A lone tyrosine sits among the small hydrophobic and polar side chains of one helical surface of FliS, a flagellar biosynthesis protein from Rhodobacterales. That surface was the site for a 63-residue helical minibinder. All structures and binding outcomes here were computed, with none measured in an experiment.

Target sequence: MRDKPMNELSPQMIYKRTQATAVPELNDVHDLIYVTLKELHRSLAVLNEKPTFGSDVHNNHSSRALTALYVLQVSLDFDRGGEIATNLFKLYEYCRSQLVGLSTRDESADISTSLTIITELLDAWKRIK

Starting binder: SLREVFDEALRALDEGEDPRVVLQALMDEVVALAQESEDSEEALEEARRGFRRFIRRVRELSQ

Backbone model:
């Protein structure tokens, strides 16, 4: 029986490592990241309810989620953030891959895990004022 | 154009507009363009550059 591959961290494990080493941001950028996480969370919650593929609701929230991920990824400061920024990038890439899977009707696409991850990240981000 | 949208956003920042409000407007514009564009790869790359410029300016103004 095969064990779980050790060379690929689950999104939950990456999130836990990221929380242990919180990365401070400036007030204005912190607020931008918070707003963007709220928008991503909102769209993931809508998509988690499985709107009809190709509907305006599905397409609009898919686009909104992907756009939010672009903003979050370009907001990362790898020079100051180091491993934390790298781990956040991996979490955002996971979320993006699941959104792409949803858009291509990949039955293995899992929005609920992405929603859980972003919910926890949003809660943590709110506390780091 | 998308470049003009981002250039206006940078001016709004320099004039003291709330970065959160400006960002939400930018995101709405990018979403609208993504739904209309046939050349989405080029538009998305320009959007990435624009968002990077925007975030850099906010950091500069916050210092």
């Amino acid at each position: 029986m095969r064990d779980k591959p050790m060379n690929e961290l689950s999104p939950q494990m990456i999130y836990k490592r990221t929380q242990a080493t919180a990365v401070p941001e400036l007030n204005d950028v912190h607020d931008l990241i918070y707003v963007t996480l709220k928008e991503l969370h909102r769209s993931l919650a809508v998509l988690n309810e499985k709107p009809t593929f190709g509907s305006d609701v599905h397409n609009n929230h898919s686009s909104r989620a992907l756009t939010a991920l672009y903003v979050l990824q370009v907001s990362l400061d790898f020079d100051r953030g180091g491993e934390i920024a790298t781990n956040l990038f991996k979490l955002y890439e996971y979320c993006r891959s699941q959104l792409v899977g949803l858009s291509t009707r990949d039955e293995s696409a899992d929005i609920s895990t992405s929603l859980t991850i972003i919910t926890e990240l949003l809660d943590a981000w709110k506390r780091i004022k | 154009s998308l470049r003009e949208v981002f250039d206006e956003a940078l001016r709004a920042l320099d004039e003291g507009e709330d970065p959160r409000v400006v960002l939400q407007a930018l995101m709405d514009e990018v979403v609208a363009l993504a739904q209309e564009s046939e050349d989405s790869e080029e538009a998305l790359e320009e959007a990435r550059r624009g968002f990077r410029r925007f975030i850099r300016r906010v950091r500069e103004l916050s210092q």

The binder's second and third helices lay across a strip of target residues that included Leu32, Val35, Thr67, Val71 and the tyrosine, Tyr70. Each trial edited the parent, meaning the best binder up to that point.

## Trial 1: Q24R and F51W

Binder Gln24 touched target Val35 and hydrogen-bonded to Glu39, while binder Phe51 rested on Thr67 and Val71. Q24R with F51W brought a large predicted loss. Arg24 formed a salt bridge with Glu39 and Trp51 reached Tyr70, but the binder shifted, pulling its Met27 and Val30 off target Val71 and Thr67. The larger side chains may have disturbed the fit.

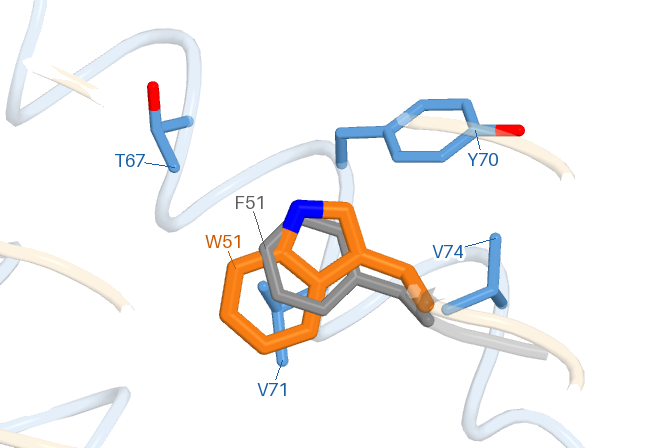
F51W beside target Thr67, Tyr70 and Val71, with the old side chain gray, the new one orange and the target's residues blue. Each close-up shows one of several predicted models, with close polar atoms joined by dashes; the text follows the consensus of the predictions, so the two can differ.

## Trial 2: L23E and R48I

Binder Leu23 lay against target Leu32 and Val71, and binder Arg48 against Tyr70. With L23E and R48I, predicted affinity was much lower. No reliable bound structure emerged. Burying a carboxylate among hydrocarbon side chains is costly, though either edit could have contributed.

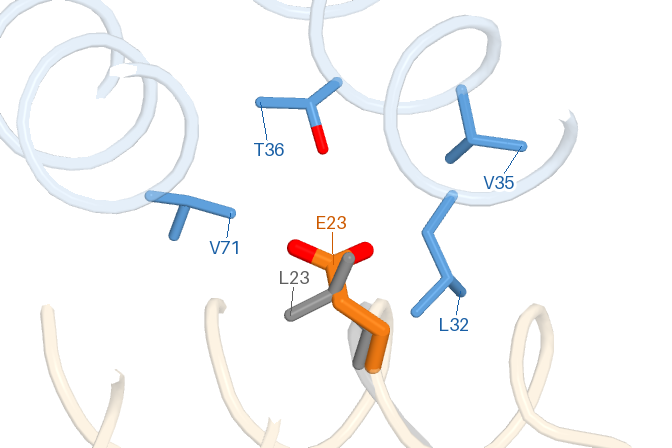
L23E overlaid on the parent's pose, near target Leu32 and Val71.

## Trial 3: R20E and L23Y

R20E replaced an arginine touching target Asp31, Leu32 and Val35, and L23Y enlarged the neighbor of Leu32 and Val71. The pair scored far below the parent. Tyr23 hydrogen-bonded to target Thr36, but Glu20 put negative charge beside Asp31, and binder Met27 lost Val71. Repulsion and crowding are both plausible causes.

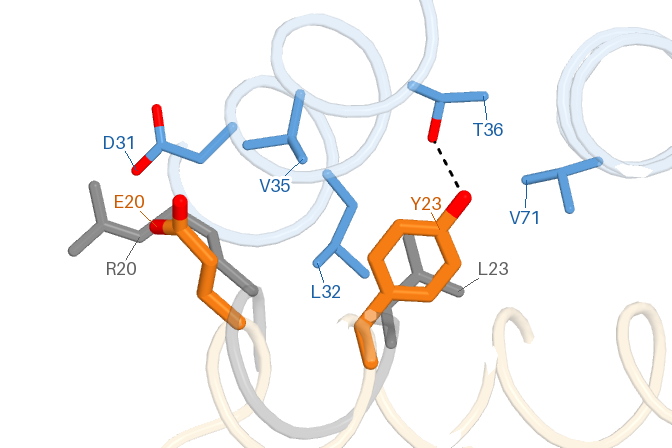
L23Y and R20E with target Asp31, Leu32, Thr36 and Val71.

## Trial 4: F51N

F51N alone removed the ring covering target Thr67 and Val71. It was computed to be strongly unfavorable, and the binder's placement became uncertain. A small polar amide probably could not replace that broad nonpolar surface.

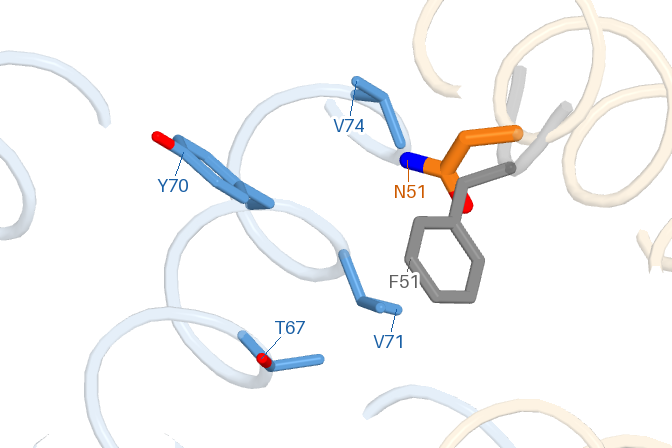
F51N overlaid on the parent's pose, near target Thr67 and Val71.

## Trial 5: R48M and V58P

Binder Arg48 leaned on target Tyr70, and binder Val58 on Asp28 and Leu32. R48M plus V58P produced a large predicted loss, with no dependable pose. Proline lacks the backbone hydrogen a helix needs, so it may have distorted the third helix, but the edits were not separated.

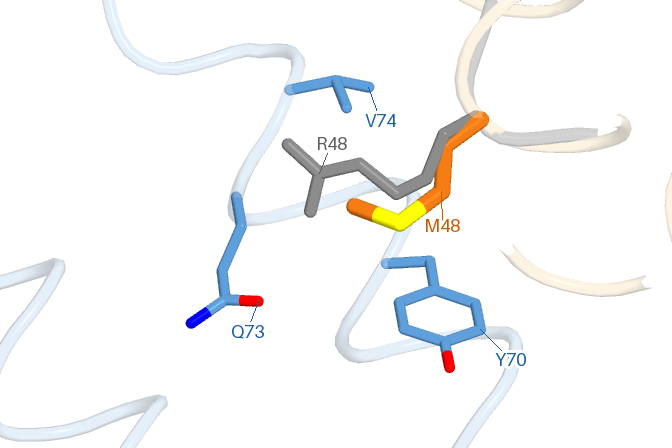
R48M overlaid on the parent's pose, near target Tyr70 and Val74.

## Trial 6: P19L

P19L changed a proline that touched target Leu32 from the start of the binder's second helix. Predicted affinity fell sharply, and the complex could not be modelled with confidence. That modest contact does not explain so large an effect.

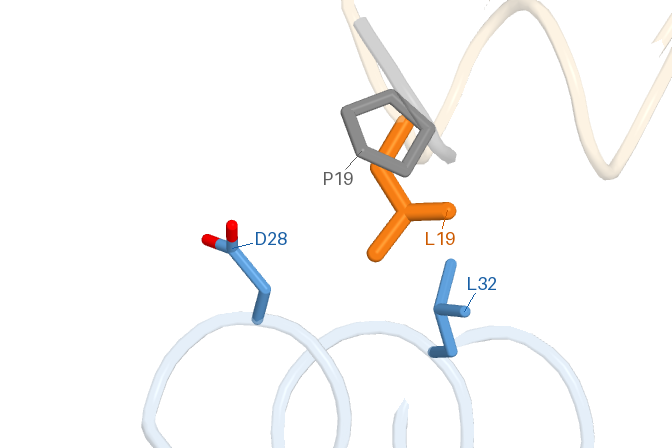
P19L overlaid on the parent's pose, near target Asp28 and Leu32.

## Trial 7: V31A and I55S

Binder Val31 met target Ser63 and Arg64, and binder Ile55 met Ser75. Trimming both, through V31A and I55S, scored far below the parent. The binder had no convincing position, perhaps because too much nonpolar packing had gone.

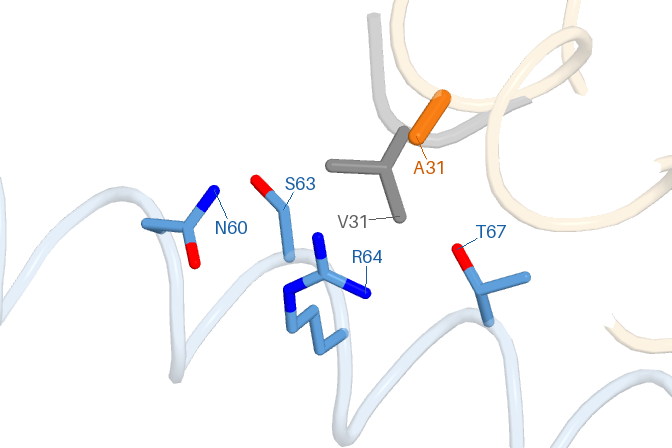
V31A overlaid on the parent's pose, near target Ser63 and Arg64.

## Trial 8: V30E

Binder Val30 sat against target Thr67. V30E was computed to be very unfavorable. Glu30 still touched Thr67, but the binder moved and its Ser62 left target Leu26. A charge seems poorly suited to this uncharged spot.

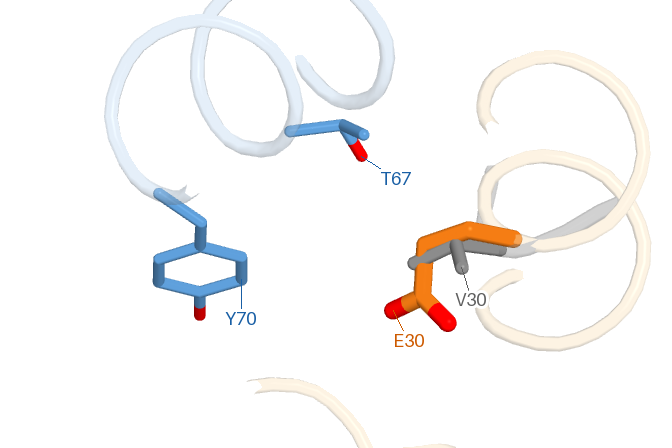
V30E near target Thr67 and Tyr70, with the old binder overlaid on the new pose.

## Trial 9: V31A

V31A now appeared alone, shortening the side chain beside target Ser63 and Arg64. The result was a predicted gain, and this design became the parent. Ala31 kept both neighbors and added a backbone hydrogen bond to Ser63, while binder Gln35 reached target Asn59. The smaller residue probably let the helix settle closer. This also casts suspicion on I55S in trial 7, although binder Ile55 no longer touched Ser75 here.

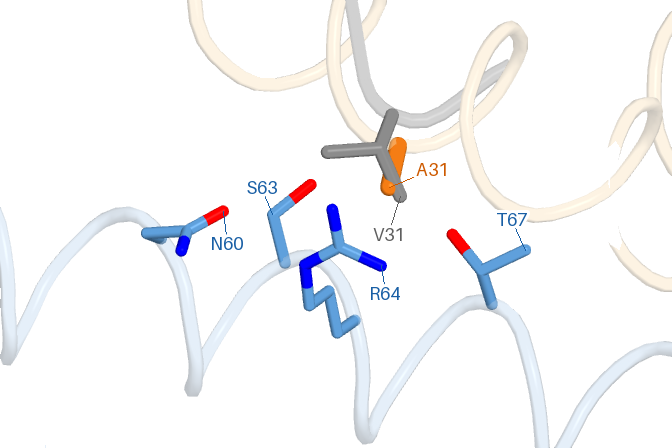
V31A beside target Ser63 and Arg64.

## Trial 10: Q35R

Q35R lengthened the binder residue touching target Asn59. Predicted affinity was essentially unchanged, so the parent stayed. Arg35 kept Asn59 and formed a salt bridge with target Asp56. At an exposed edge, such a pairing may barely repay the cost of displacing water.

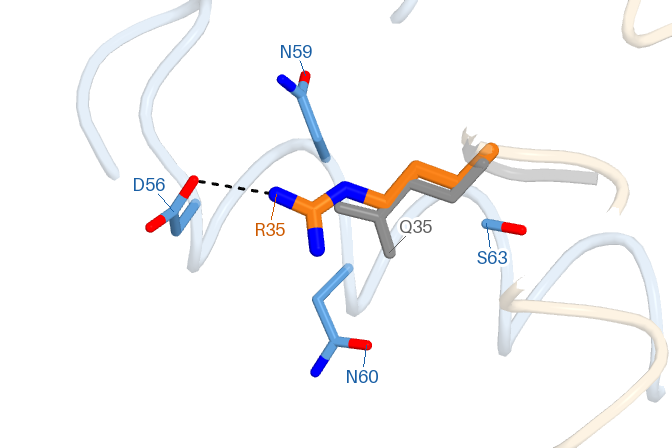
Q35R with target Asp56 and Asn59.

## Trial 11: S40P and A43L

S40P and A43L changed residues early in the binder's third helix, neither in steady contact with the target. The variant scored above the parent and replaced it. The new residues also stayed clear of the target, yet binder Glu41 gained a salt bridge with Arg96, Leu44 reached Thr67, and Glu45 hydrogen-bonded to Tyr70. Ala31's backbone hydrogen bond disappeared. Proline often suits the start of a helix and leucine can fill out a core, so either or both may have repositioned this helix.

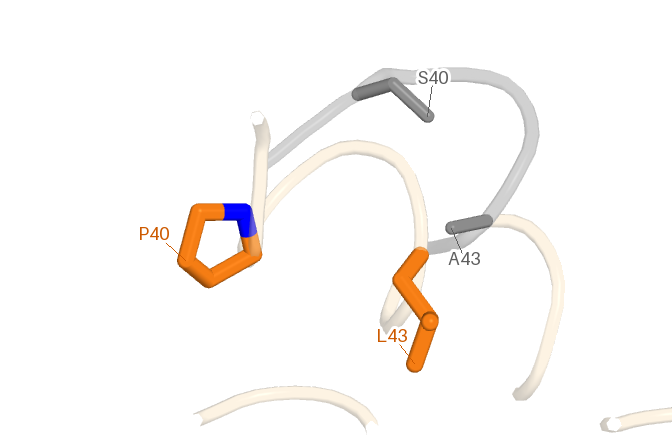
S40P and A43L, with the old binder overlaid on the new pose and no target residue close enough to draw.

## Trial 12: L44T

Binder Leu44 now nestled against target Leu66, Thr67 and Tyr70. L44T gave a predicted loss. Threonine made no lasting contact, and the binder's Glu41 salt bridge and Glu45 hydrogen bond vanished too. Leucine's nonpolar reach probably anchored this end of the helix.

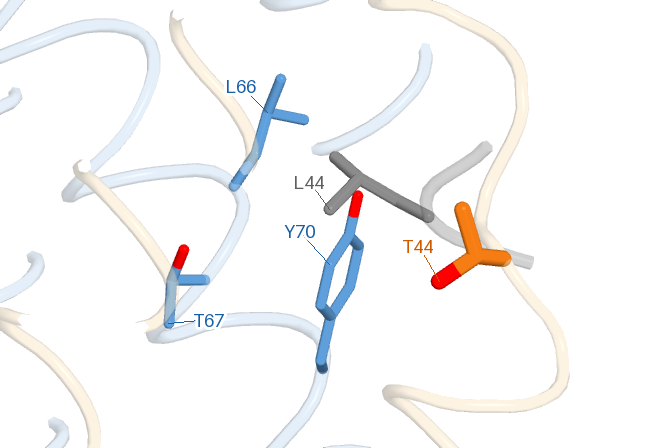
L44T beside target Leu66, Thr67 and Tyr70.

## Trial 13: R20Q and E41D

Binder Arg20 touched target Asp31 and Val35, and binder Glu41 paired with Arg96. Together, R20Q and E41D lowered predicted affinity. Gln20 kept those neighbors and added Leu32, whereas Asp41 lost the salt bridge. Aspartate may have been too short, though removing the positive charge near target Asp31 could also have mattered.

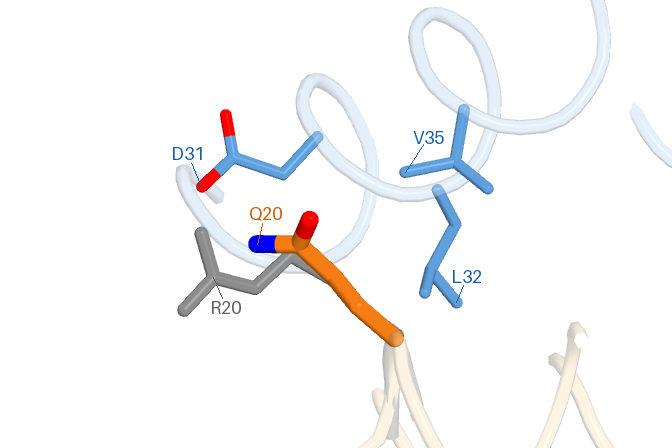
R20Q with target Asp31, Leu32 and Val35.

## Trial 14: R20L and R48W

R20L and R48W replaced the arginine on target Asp31 and Val35 and the one on Tyr70 and Val74. The predicted loss was large. Leu20 reached target Val23 and Leu32, and Trp48 added Gln73 and Phe89, but the binder shifted and its Glu45 lost the hydrogen bond to Tyr70. The extra hydrophobic contact apparently came at the expense of the earlier fit.

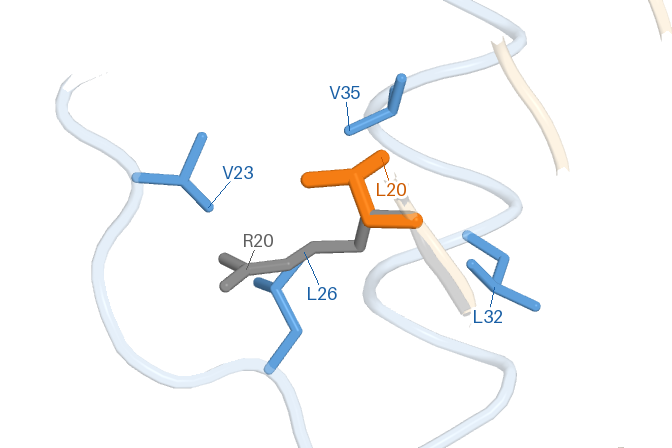
R20L near target Val23, Leu32 and Val35, with the old binder overlaid on the new pose.

## Trial 15: R20K and R48Y

R20K kept the charge beside target Asp31 and Val35, while R48Y put a ring where arginine had met Tyr70 and Val74. This combination scored below the parent. Both new residues retained the old neighbors, but binder Glu45 again lost its hydrogen bond to Tyr70. Arg48 may have helped hold that glutamate, one helical turn away, in place.

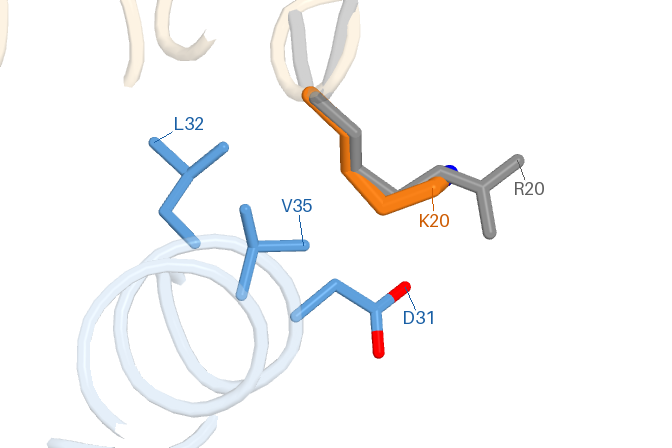
R20K with target Asp31, Leu32 and Val35.

## Trial 16: R48I

R48I on its own shortened the side chain spanning target Tyr70 and Val74. It was computed to be unfavorable. Ile48 touched only Tyr70, while binder Leu44 lost Leu66 and Thr67, and Glu41 lost Arg96. Arginine's long, flexible, charged side chain seems to have supported the neighboring contacts.

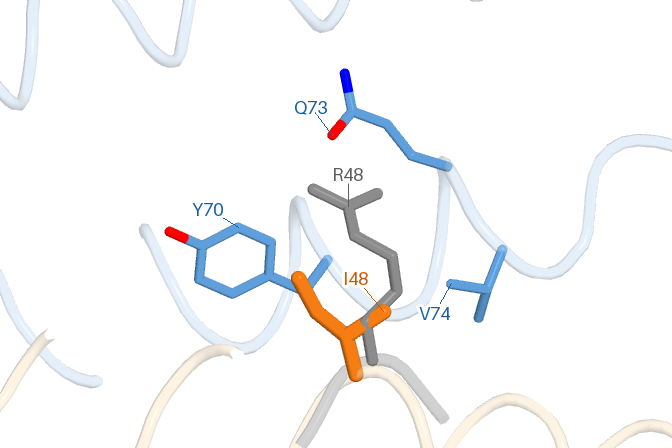
R48I beside target Tyr70 and Val74.

## Trial 17: P19L and E45K

Binder Pro19 by now only grazed target Leu32, and binder Glu45 lay against Tyr70 and hydrogen-bonded to it. P19L with E45K scored about level with the parent, which was retained. Leu19 touched target Asp28, and Lys45 stayed on Tyr70 without the hydrogen bond, suggesting that bond was dispensable or compensated for. The contrast with trial 6 may reflect the changed parent or the accompanying edit.

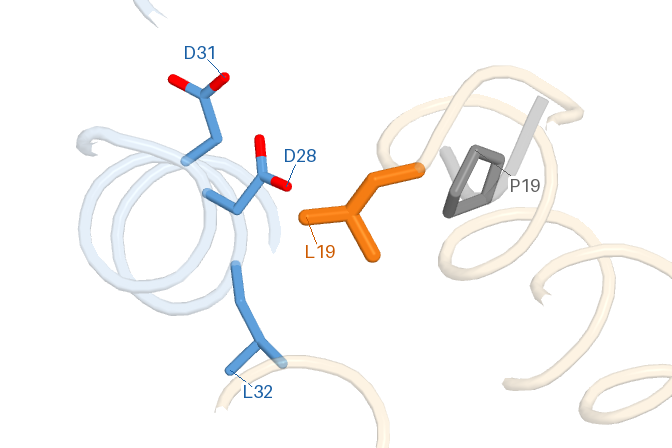
P19L near target Asp28, Asp31 and Leu32.

## Trial 18: Q35N

Binder Gln35 touched target Asn59 and Asn60. Q35N made no clear difference to predicted affinity and was not kept. Asn35 reached only Asn59, consistent with a tolerant edge position.

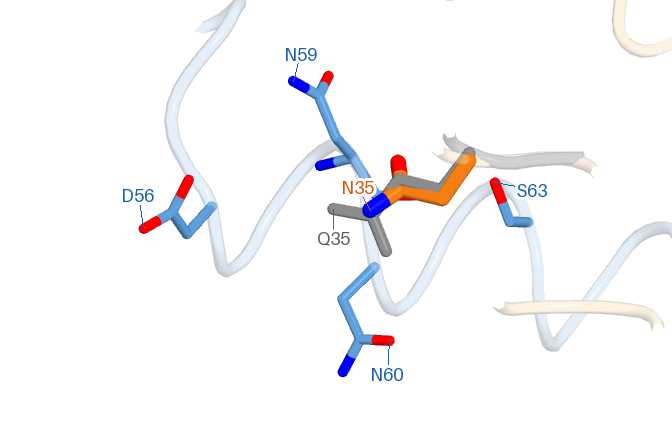
Q35N beside target Asn59 and Asn60.

## What the target wants

The best design came from trial 11 and carried V31A, S40P and A43L. Its interface was confidently modelled, and it scored far above the starting binder.

Final binder: SLREVFDEALRALDEGEDPRVVLQALMDEVAALAQESEDPEELLEEARRGFRRFIRRVRELSQ

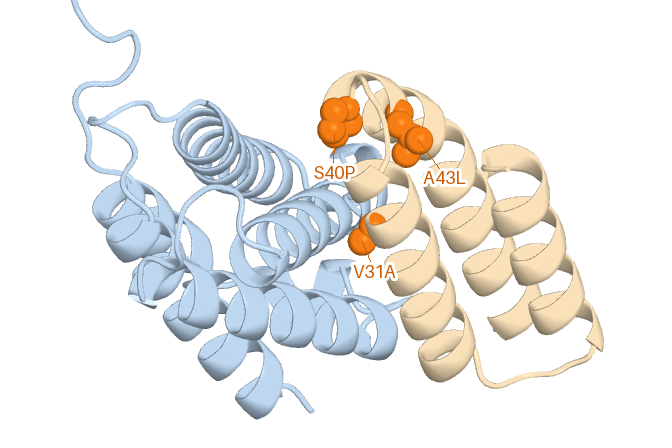
The final complex, with the target pale blue, the binder pale orange and side chains that differ from the start as orange spheres.

The predictions favor a closely fitted nonpolar center: binder Phe51 and Met27 on target Thr67 and Val71, Val30 on Thr67, Leu23 on Leu32, and Leu44 against Leu66, Thr67 and Tyr70. Single edits support this most directly at positions 30, 44 and 51. Binder position 31 did better with a small alanine facing target Ser63 and Arg64, and the Pro40 and Leu43 pair appeared to help indirectly.

Around that center, the predictions favor keeping long charged side chains, especially binder Arg48 over target Tyr70 and Val74. Arg20 near Asp31 and Glu41 opposite Arg96 also seem worth keeping, though they were only changed alongside other edits. Binder position 35 accepted several polar residues.

The predictions argue against polar or charged residues in the center and, less directly, against bulkier rings, an acid beside target Asp31 or proline within a helix. Added contacts did not reliably raise predicted affinity, particularly when the binder shifted to make them.